A nanobody designed against ketohydroxyglutarate aldolase

The target is ketohydroxyglutarate aldolase from Actinophytocola xanthii, possibly a single domain of it: MERVTVTIEDGADFSTVVEALRRAGFTVAEPLETLGVVTGTVERDALASLSAVPGVSDVERQYEIQLPPPDAPVQ

The starting nanobody, numbered sequentially along its chain, is: EVQLQASGGGLVQAGGSLRLSCAASGRTFSILFMAWFRQAPGKEREFVTAINWRRGKTSYTDSVKGRFTISRDNAKNTVYLEMNSLKPEDTAVYYCATIAGRAILYLSDPSEWDYWGQGTQVTVSS

Computed backbone of the complex, before any changes:
Amino acid sequence: MERVTVTIEDGADFSTVVEALRRAGFTVAEPLETLGVVTGTVERDALASLSAVPGVSDVERQYEIQLPPPDAPVQ
Amino acid sequence: EVQLQASGGGLVQAGGSLRLSCAASGRTFSILFMAWFRQAPGKEREFVTAINWRRGKTSYTDSVKGRFTISRDNAKNTVYLEMNSLKPEDTAVYYCATIAGRAILYLSDPSEWDYWGQGTQVTVSS
Repeated sequence: MERVTVTIEDGADFSTVVEALRRAGFTVAEPLETLGVVTGTVERDALASLSAVPGVSDVERQYEIQLPPPDAPVQ
Repeated sequence: EVQLQASGGGLVQAGGSLRLSCAASGRTFSILFMAWFRQAPGKEREFVTAINWRRGKTSYTDSVKGRFTISRDNAKNTVYLEMNSLKPEDTAVYYCATIAGRAILYLSDPSEWDYWGQGTQVTVSS
């Protein structure tokens, strides 16, 4: 499972694009319409299908190689 | 990777205004979102607002809509929080935060945010 942030084109119908993403295998975590994105998860082998959904402008996936620096504060 | 420095807090009367700043340094090219959270005495840290760094689009928690404005200055790697019509319930330590190098799932969950600034106290008297 890959964590992804999907950017939806400004002119596209947000709910229609999110539904199409679900049909392509996207599990929605949070629809963030005012930010122009929807977050969620997808299996790695379906990741490329998300980019093909009409109304999707970008698919950002988890950056896998980072460790927090030592100066990250206690929360 | 990313260091955040928040400033601008203070004491203000109800109805007043403050402007907070949060300057980012380090690997700032990997920033996806910047946010402000706040923590009132005896309460959990709560989401206030966020900005999509690349697109400039914003989101606000309901209690601050119309009163607070988040903005960014890409040249200075800085976000601002303009707080107007302040109320006593806005009293809190305000924290800026960022996500760099990974996708977010839940915007309002503090555990999703990788890097945090030190808090700046905002106190609104009646």

All structures and binding changes described here are computed predictions, not experimental observations.

Step 1. S30D+G101Y+L107I comes out ahead of the starting design in the prediction. In CDR3, Ile107 does what leucine did, making a backbone hydrogen bond to target Glu30 and resting against target Leu32 and Leu35. Tyr101 only brushes target Tyr63, with which glycine shared a backbone hydrogen bond, and CDR1 position 30 has no steady contact as either residue. These contacts do not explain the gain. All three mutations enter the baseline, the best design so far.

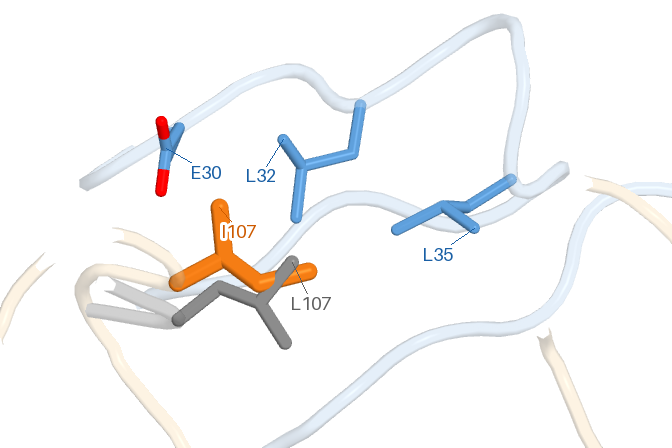
L107I beside target Glu30, Leu32 and Leu35, with the old side chain in gray, the new one in orange and target residues in blue. Here and below, any dashes link polar atoms that lie close in one sampled model; the discussion ignores those that don't recur across predictions.

Step 2. Y101G comes out level with the baseline in the prediction. The restored glycine grazes target Glu60, Arg61 and Tyr63 without recovering its hydrogen bond. Binder Ile104 gains a backbone hydrogen bond to target Thr5, while binder Arg54 loses its salt bridge to Glu60. The tyrosine ring thus seems to add little at this stage, although the baseline retains it.

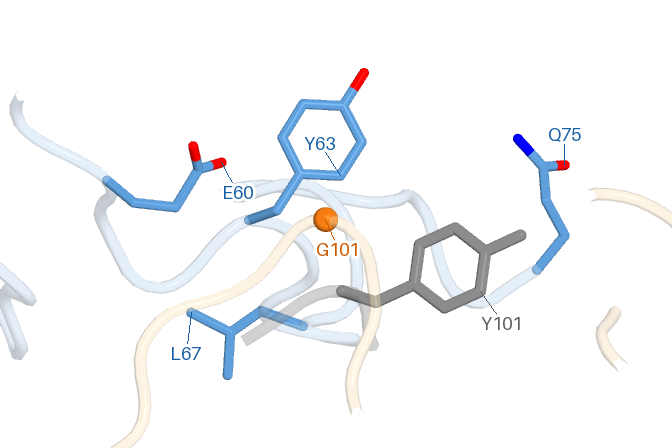
Y101G with target Glu60, Tyr63, Leu67 and Gln75.

Step 3. With N52W, the design falls far behind in the prediction, and no reliable binding arrangement emerges. Asn52, in CDR2, hydrogen-bonds to the backbone of target Leu35. Tryptophan replaces that small amide with a large ring system, which probably can neither fit the space nor reproduce the bond.

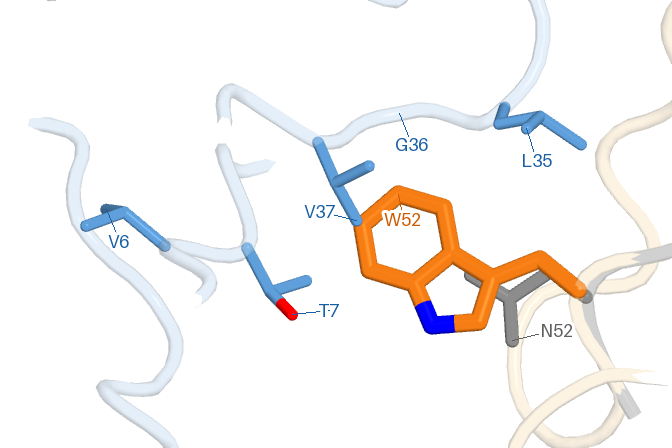
N52W laid onto the earlier design's pose, with target Val6, Thr7, Leu35, Gly36 and Val37.

Step 4. Y101W+I104A+Y115I, all in CDR3, comes out behind in the prediction. Trp101 packs against target Ile65, whereas tyrosine only skimmed Tyr63. Ala104, like the isoleucine before it, lightly touches target Arg3, Thr5 and Thr39, and position 115 still has no lasting contact. In CDR2, Thr58 loses its backbone hydrogen bond to target Thr34. The new hydrophobic contact does not bring a net gain, and no single mutation can be blamed.

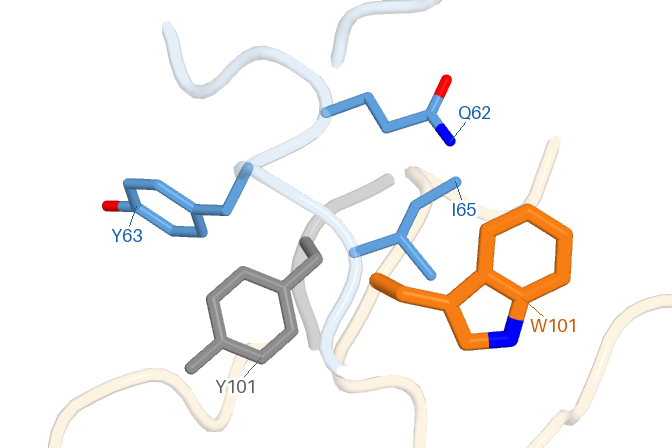
Y101W with target Gln62, Tyr63 and Ile65, the old binder laid onto the new pose.

Step 5. The prediction puts Y101H+A103E+D114T+Y115K far behind, with no dependable placement on the target. Of these CDR3 residues, only Ala103 has substantial baseline contacts: it hydrogen-bonds through its backbone to target Arg3 and lies against Arg3 and Val4. Glutamate may be too long for this position despite the nearby positive charge, but its effect cannot be separated from the others.

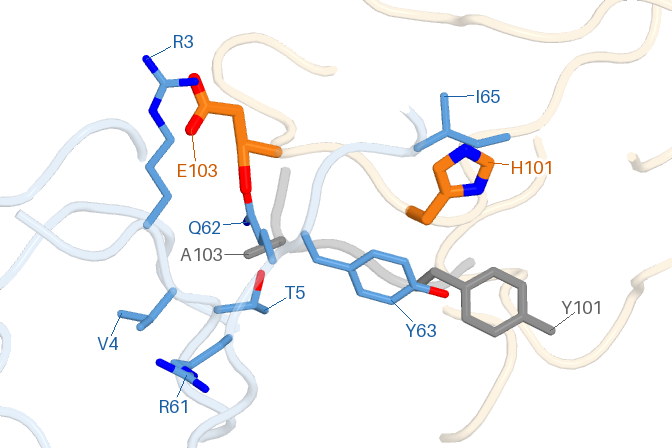
A103E and Y101H with target Arg3, Val4, Thr5, Gln62 and Tyr63.

Step 6. F33L+I104L+L105F+Y106D also ends far behind in the prediction, and its binding geometry is uncertain. In the baseline, Phe33 of CDR1 covers target Thr5, Leu35 and Val37, while Leu105 sits against target Arg3, Ala29 and Gly40, and Tyr106 against Ala29. Ile104 makes only light contact. Removing the rings at 33 and 106, and putting a charge beside the alanine, plausibly disturbs packing in both loops.

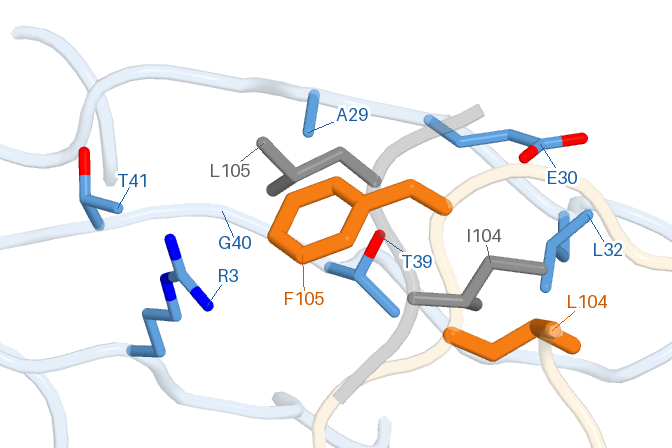
L105F and I104L with target Arg3, Ala29, Leu32, Thr39 and Gly40.

Step 7. I51G trails the baseline in the prediction. This CDR2 position hardly reaches target Leu35 with either residue, yet binder Thr58 loses its backbone hydrogen bond to target Thr34. The isoleucine probably supports the loop from within, a role that flexible glycine, with no side chain, would fill poorly.

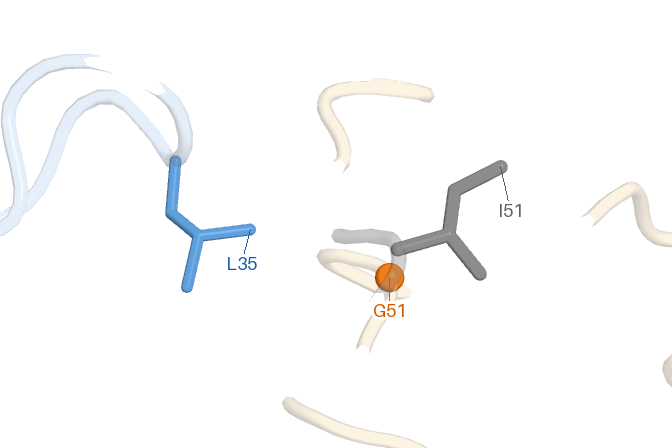
I51G near target Leu35.

Step 8. For I107H, the predicted result is far behind, and the complex cannot be modelled with confidence. Ile107 lies against target Leu32 and Leu35 while its backbone bonds to target Glu30. Leucine and isoleucine both make these contacts, so the patch appears to need an aliphatic side chain, for which a flat, polar imidazole is a poor substitute.

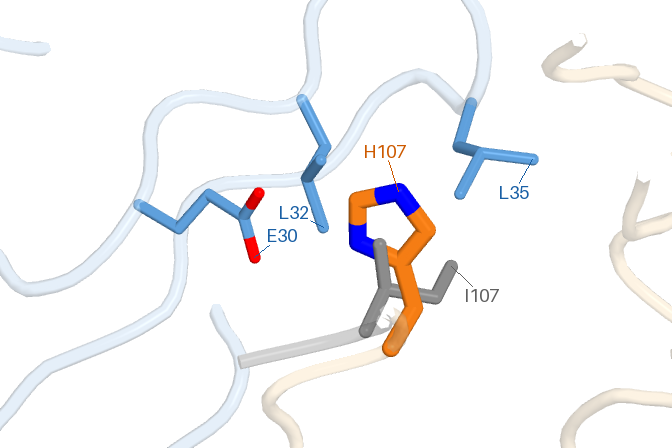
I107H laid onto the earlier design's pose, with target Glu30, Leu32 and Leu35.

Step 9. A50Y+T58N+L105W comes out far behind in the prediction and has no trustworthy pose. Ala50 just reaches target Leu35, Thr58 bonds through its backbone to target Thr34, and Leu105 combines packing with a backbone bond to target Thr39. Large rings at 50 and 105 could crowd the interface, although the three mutations cannot be judged separately.

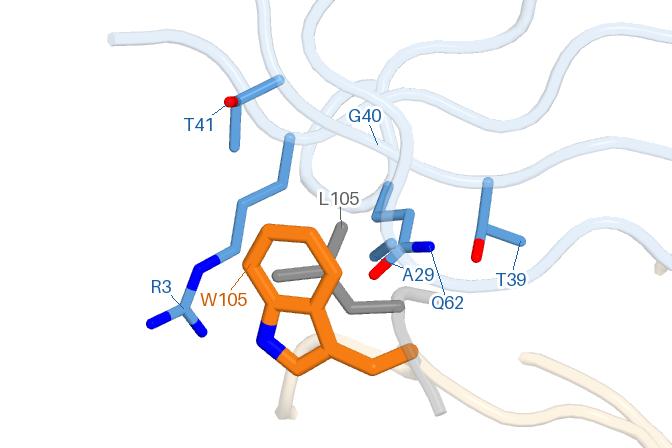
L105W with target Arg3, Ala29, Thr39, Gly40 and Thr41.

Step 10. I104L+L105F+Y106Q+D114E lands behind the baseline in the prediction. Leu104 gains backbone hydrogen bonds to target Thr5 and Thr39 and packs against target Leu32. Phe105 keeps leucine's contacts and adds target Thr41, and Glu114 grazes target Ile65 and Leu67. Gln106, however, gives up the tyrosine's packing on target Ala29, which may outweigh those additions. Because I104L and L105F are accommodated here, the loss of a defined pose in step 6 more likely involves F33L or Y106D.

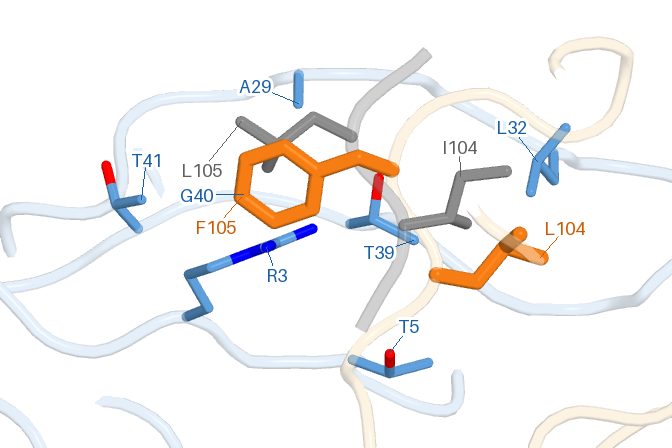
L105F and I104L with target Arg3, Thr5, Ala29, Leu32, Thr39 and Thr41.

Step 11. L105D alone drops far behind in the prediction. Aspartate forms a salt bridge with target Arg3 and keeps the backbone bond to Thr39, but no longer packs against Ala29 and Gly40. Among other shifts, binder Ala103 loses its backbone bond to Arg3 and binder Ile104 gains one to Thr5. The site seems to need nonpolar coverage more than a charge partner, perhaps because stripping water from a carboxylate costs more than the salt bridge returns.

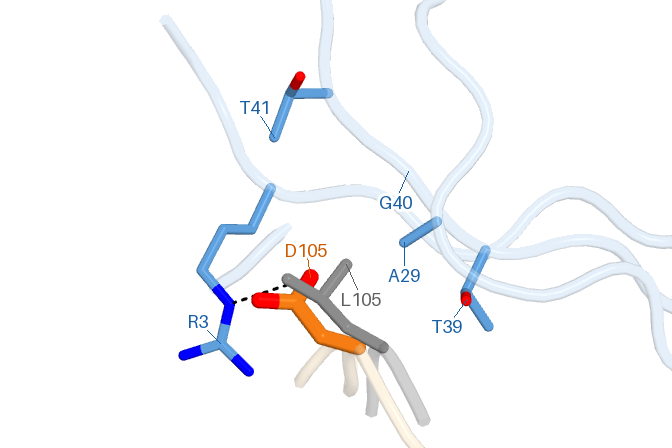
L105D with target Arg3, Ala29, Thr39, Gly40 and Thr41.

Step 12. I99D comes out far ahead in the prediction. Neither isoleucine nor aspartate at this position near the start of CDR3 makes a steady contact with the target, so the contacts offer no explanation. An indirect effect on loop shape or overall charge is possible. Asp99 is carried forward into the new baseline.

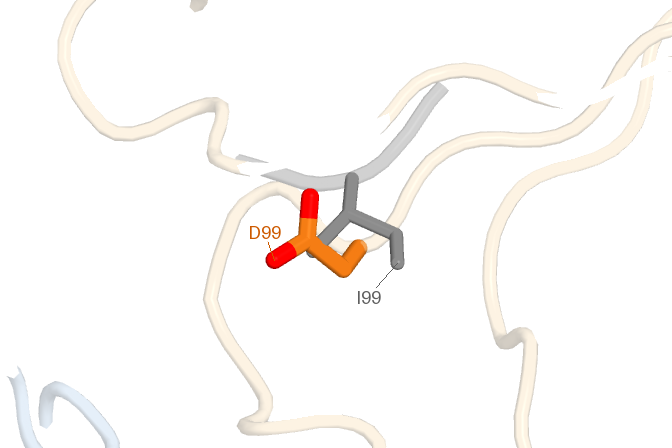
I99D, with no target residue close enough to be drawn.

Step 13. Against this baseline, F33M+N52L+L105F+Y106N is far behind in the prediction, with no well-defined complex. The mutations remove the Phe33 ring from target Thr5, Leu35 and Val37, and the Tyr106 ring from target Ala29. Leu52 lacks the amide that bonds to the backbone of target Leu35, and Phe105 enlarges a closely packed side chain. Any of these changes could contribute.

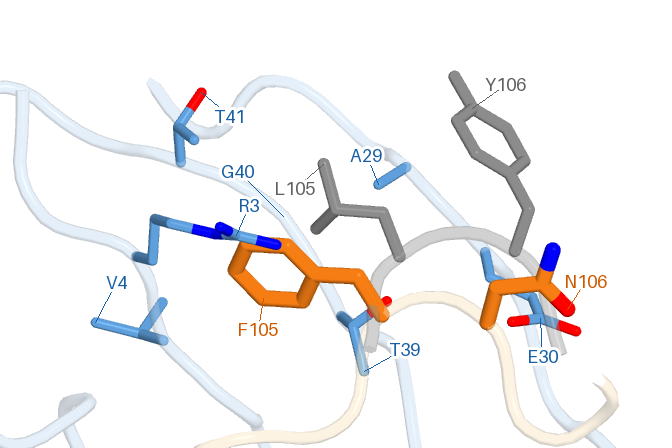
L105F and Y106N with target Arg3, Ala29, Glu30, Thr39 and Gly40.

Step 14. R54K leaves the predicted standing about unchanged. In CDR2, Arg54 forms salt bridges with target Asp58 and Glu60, whereas lysine keeps only the one to Glu60. The bridge to Asp58 therefore appears dispensable. The baseline keeps arginine.

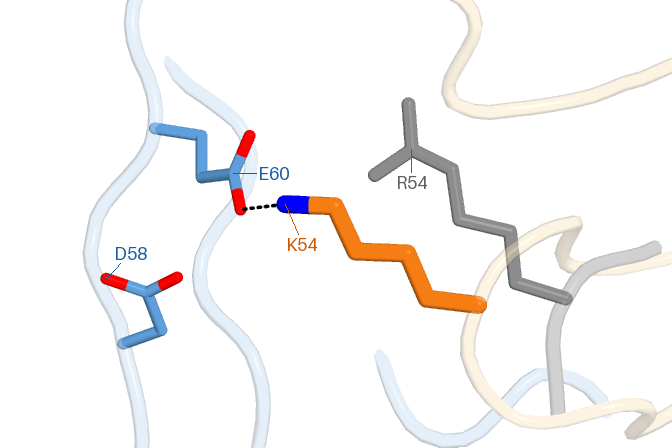
R54K with target Asp58 and Glu60.

Step 15. D30S+R54K+A103S+L105D finishes far behind in the prediction, and its position on the target is unresolved. In the current baseline, binder Asp30 packs against target Tyr63, Arg54 pairs with target Asp58 and Glu60, and Ala103 contacts target Arg3. L105D, which removes leucine's nonpolar surface, is the likeliest cause, since it is strongly unfavorable alone in step 11 while R54K alone is neutral.

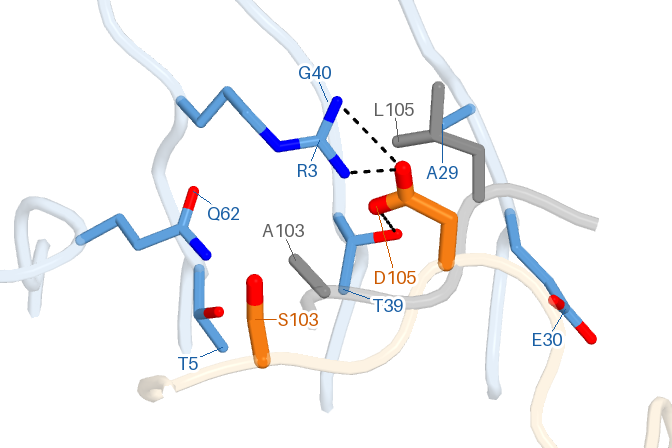
L105D and A103S with target Arg3, Ala29, Thr39, Gly40 and Gln62.

Step 16. R54K+A100T+A103S+Y106F moves ahead in the prediction. Ser103 keeps the backbone bond to target Arg3 and adds a hydrogen bond to Gln62, as a small hydroxyl side chain can. Phe106 extends the ring's packing from target Ala29 to Glu30. Thr100 grazes target Tyr63, and Lys54 has no steady contact. Elsewhere, binder Tyr101 packs against Tyr63, and binder Arg55 trades its salt bridge with target Asp10 for packing on Thr7 and a hydrogen bond to target Ser57. Some CDR1 packing is lost. The gain belongs to the group, and all four mutations join the baseline.

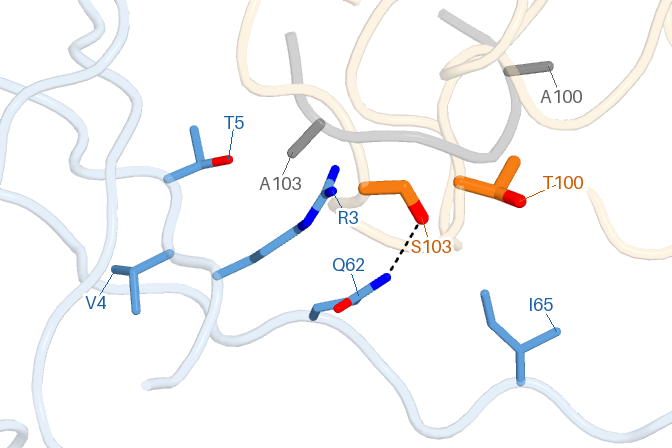
A103S and A100T with target Arg3, Val4, Thr5, Gln62 and Ile65.

Step 17. The prediction places I51V+N52Y+R102N far behind. Val51 loses a slight contact with target Leu35. Tyr52 bonds to target Thr7 and packs against Leu35 and Val37, but gives up asparagine's bond to the Leu35 backbone. Asn102 only grazes target Gln62, whereas arginine lay along Glu60, Arg61 and Tyr63 and formed a salt bridge with Glu60. Binder Lys54 picks up salt bridges to Asp58 and Glu60, evidently without compensating. The losses at 52 and 102 are both plausible causes.

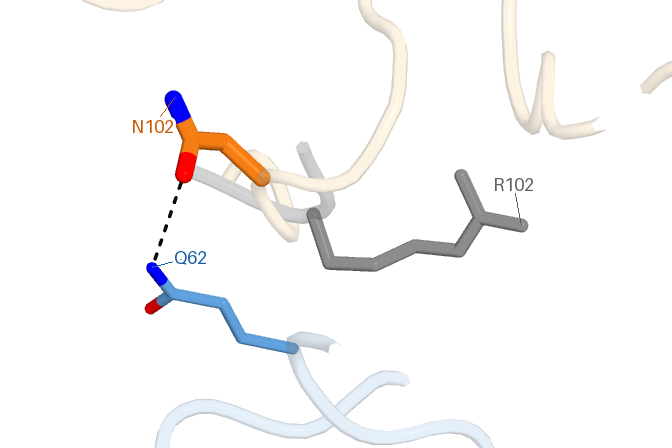
R102N with target Gln62, the old binder laid onto the new pose.

Step 18. L32N+L105N+F106Y comes out far behind in the prediction. In CDR1, Asn32 loses leucine's packing on target Thr5. Asn105 retains the backbone bond to target Thr39 but stops packing against Thr39 and Thr41, and Tyr106 covers Ala29 without Glu30. Binder Lys54 and Arg55 regain salt bridges, while binder Arg102 loses its own and binder Asp30 leaves target Tyr63. As in step 11, a polar residue seems a poor replacement for Leu105, though here it is not isolated.

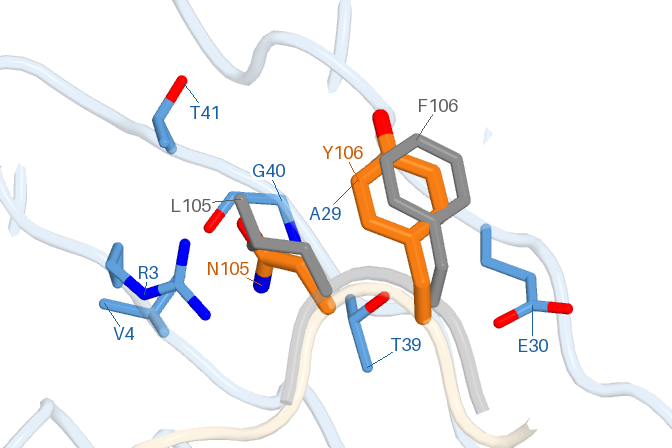
L105N and F106Y with target Arg3, Ala29, Glu30, Thr39 and Thr41.

Step 19. With K57F, the design ends far behind in the prediction. Phenylalanine preserves this CDR2 position's packing against target Leu35 and Gly36 but cannot form lysine's salt bridge with target Asp10. Binder Arg55 pairs with Asp10 instead and loses its hydrogen bond to target Ser57. Lysine probably suits the site because its hydrocarbon stem packs while its charged tip reaches the aspartate.

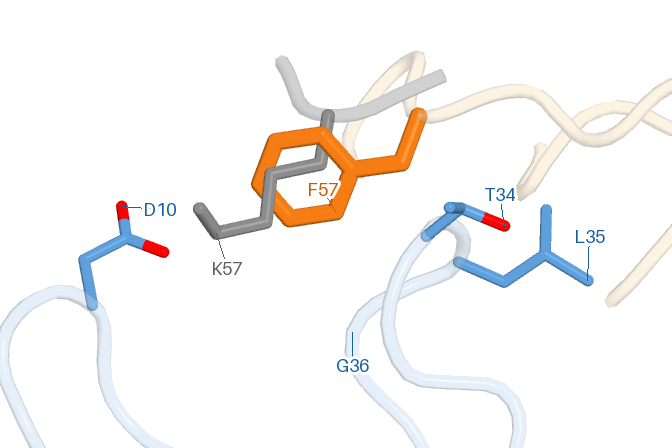
K57F with target Asp10, Thr34, Leu35 and Gly36.

The best design overall is the baseline from step 16, which carries S30D+R54K+I99D+A100T+G101Y+A103S+Y106F+L107I. It has a confidently modelled interface and comes out far ahead of the starting nanobody in the prediction.

Its sequence is: EVQLQASGGGLVQAGGSLRLSCAASGRTFDILFMAWFRQAPGKEREFVTAINWKRGKTSYTDSVKGRFTISRDNAKNTVYLEMNSLKPEDTAVYYCATDTYRSILFISDPSEWDYWGQGTQVTVSS

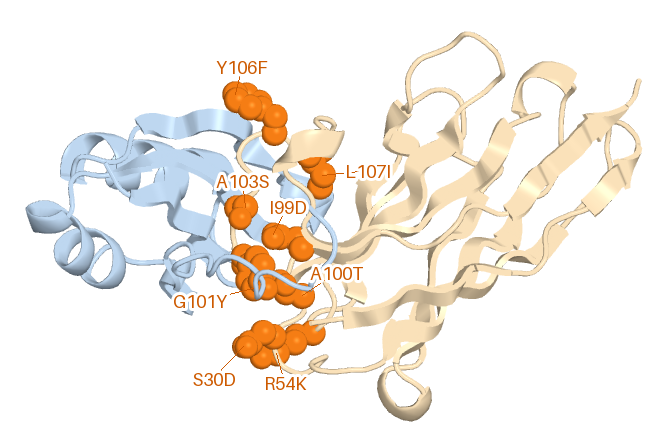
The whole final complex, with the target in pale blue, the binder in pale orange and side chains that differ from the start as orange spheres.

The predictions favor a binder that combines nonpolar packing with backbone hydrogen bonds along the target's strands. In CDR3, this means leucine at 105 over target Arg3, Ala29 and Thr39 to Thr41, an aromatic ring at 106 against Ala29, and isoleucine or leucine at 107 beside target Leu32. Position 103 suits a small residue, alanine or serine, whose backbone bonds to Arg3, and binder Glu112 pairs with the same arginine. Around target Leu35, the preferred designs keep Phe33, a compact amide at 52 and lysine at 57 reaching target Asp10. Binder Asp30, Tyr101 and Arg102 cover the Glu60 to Tyr63 stretch, although these and Phe33 have less direct support, and removing the Tyr101 ring makes little difference where tested. Away from direct contact, aspartate is strongly favored over isoleucine at 99, and isoleucine over glycine at 51, while 54 accepts lysine or arginine.

The predictions argue against polar or charged residues at 105, histidine at 107, bulky residues at 52 and losing the positive charge at 57. They also warn against trading nonpolar packing for a new salt bridge, even when the target offers an opposite charge close by.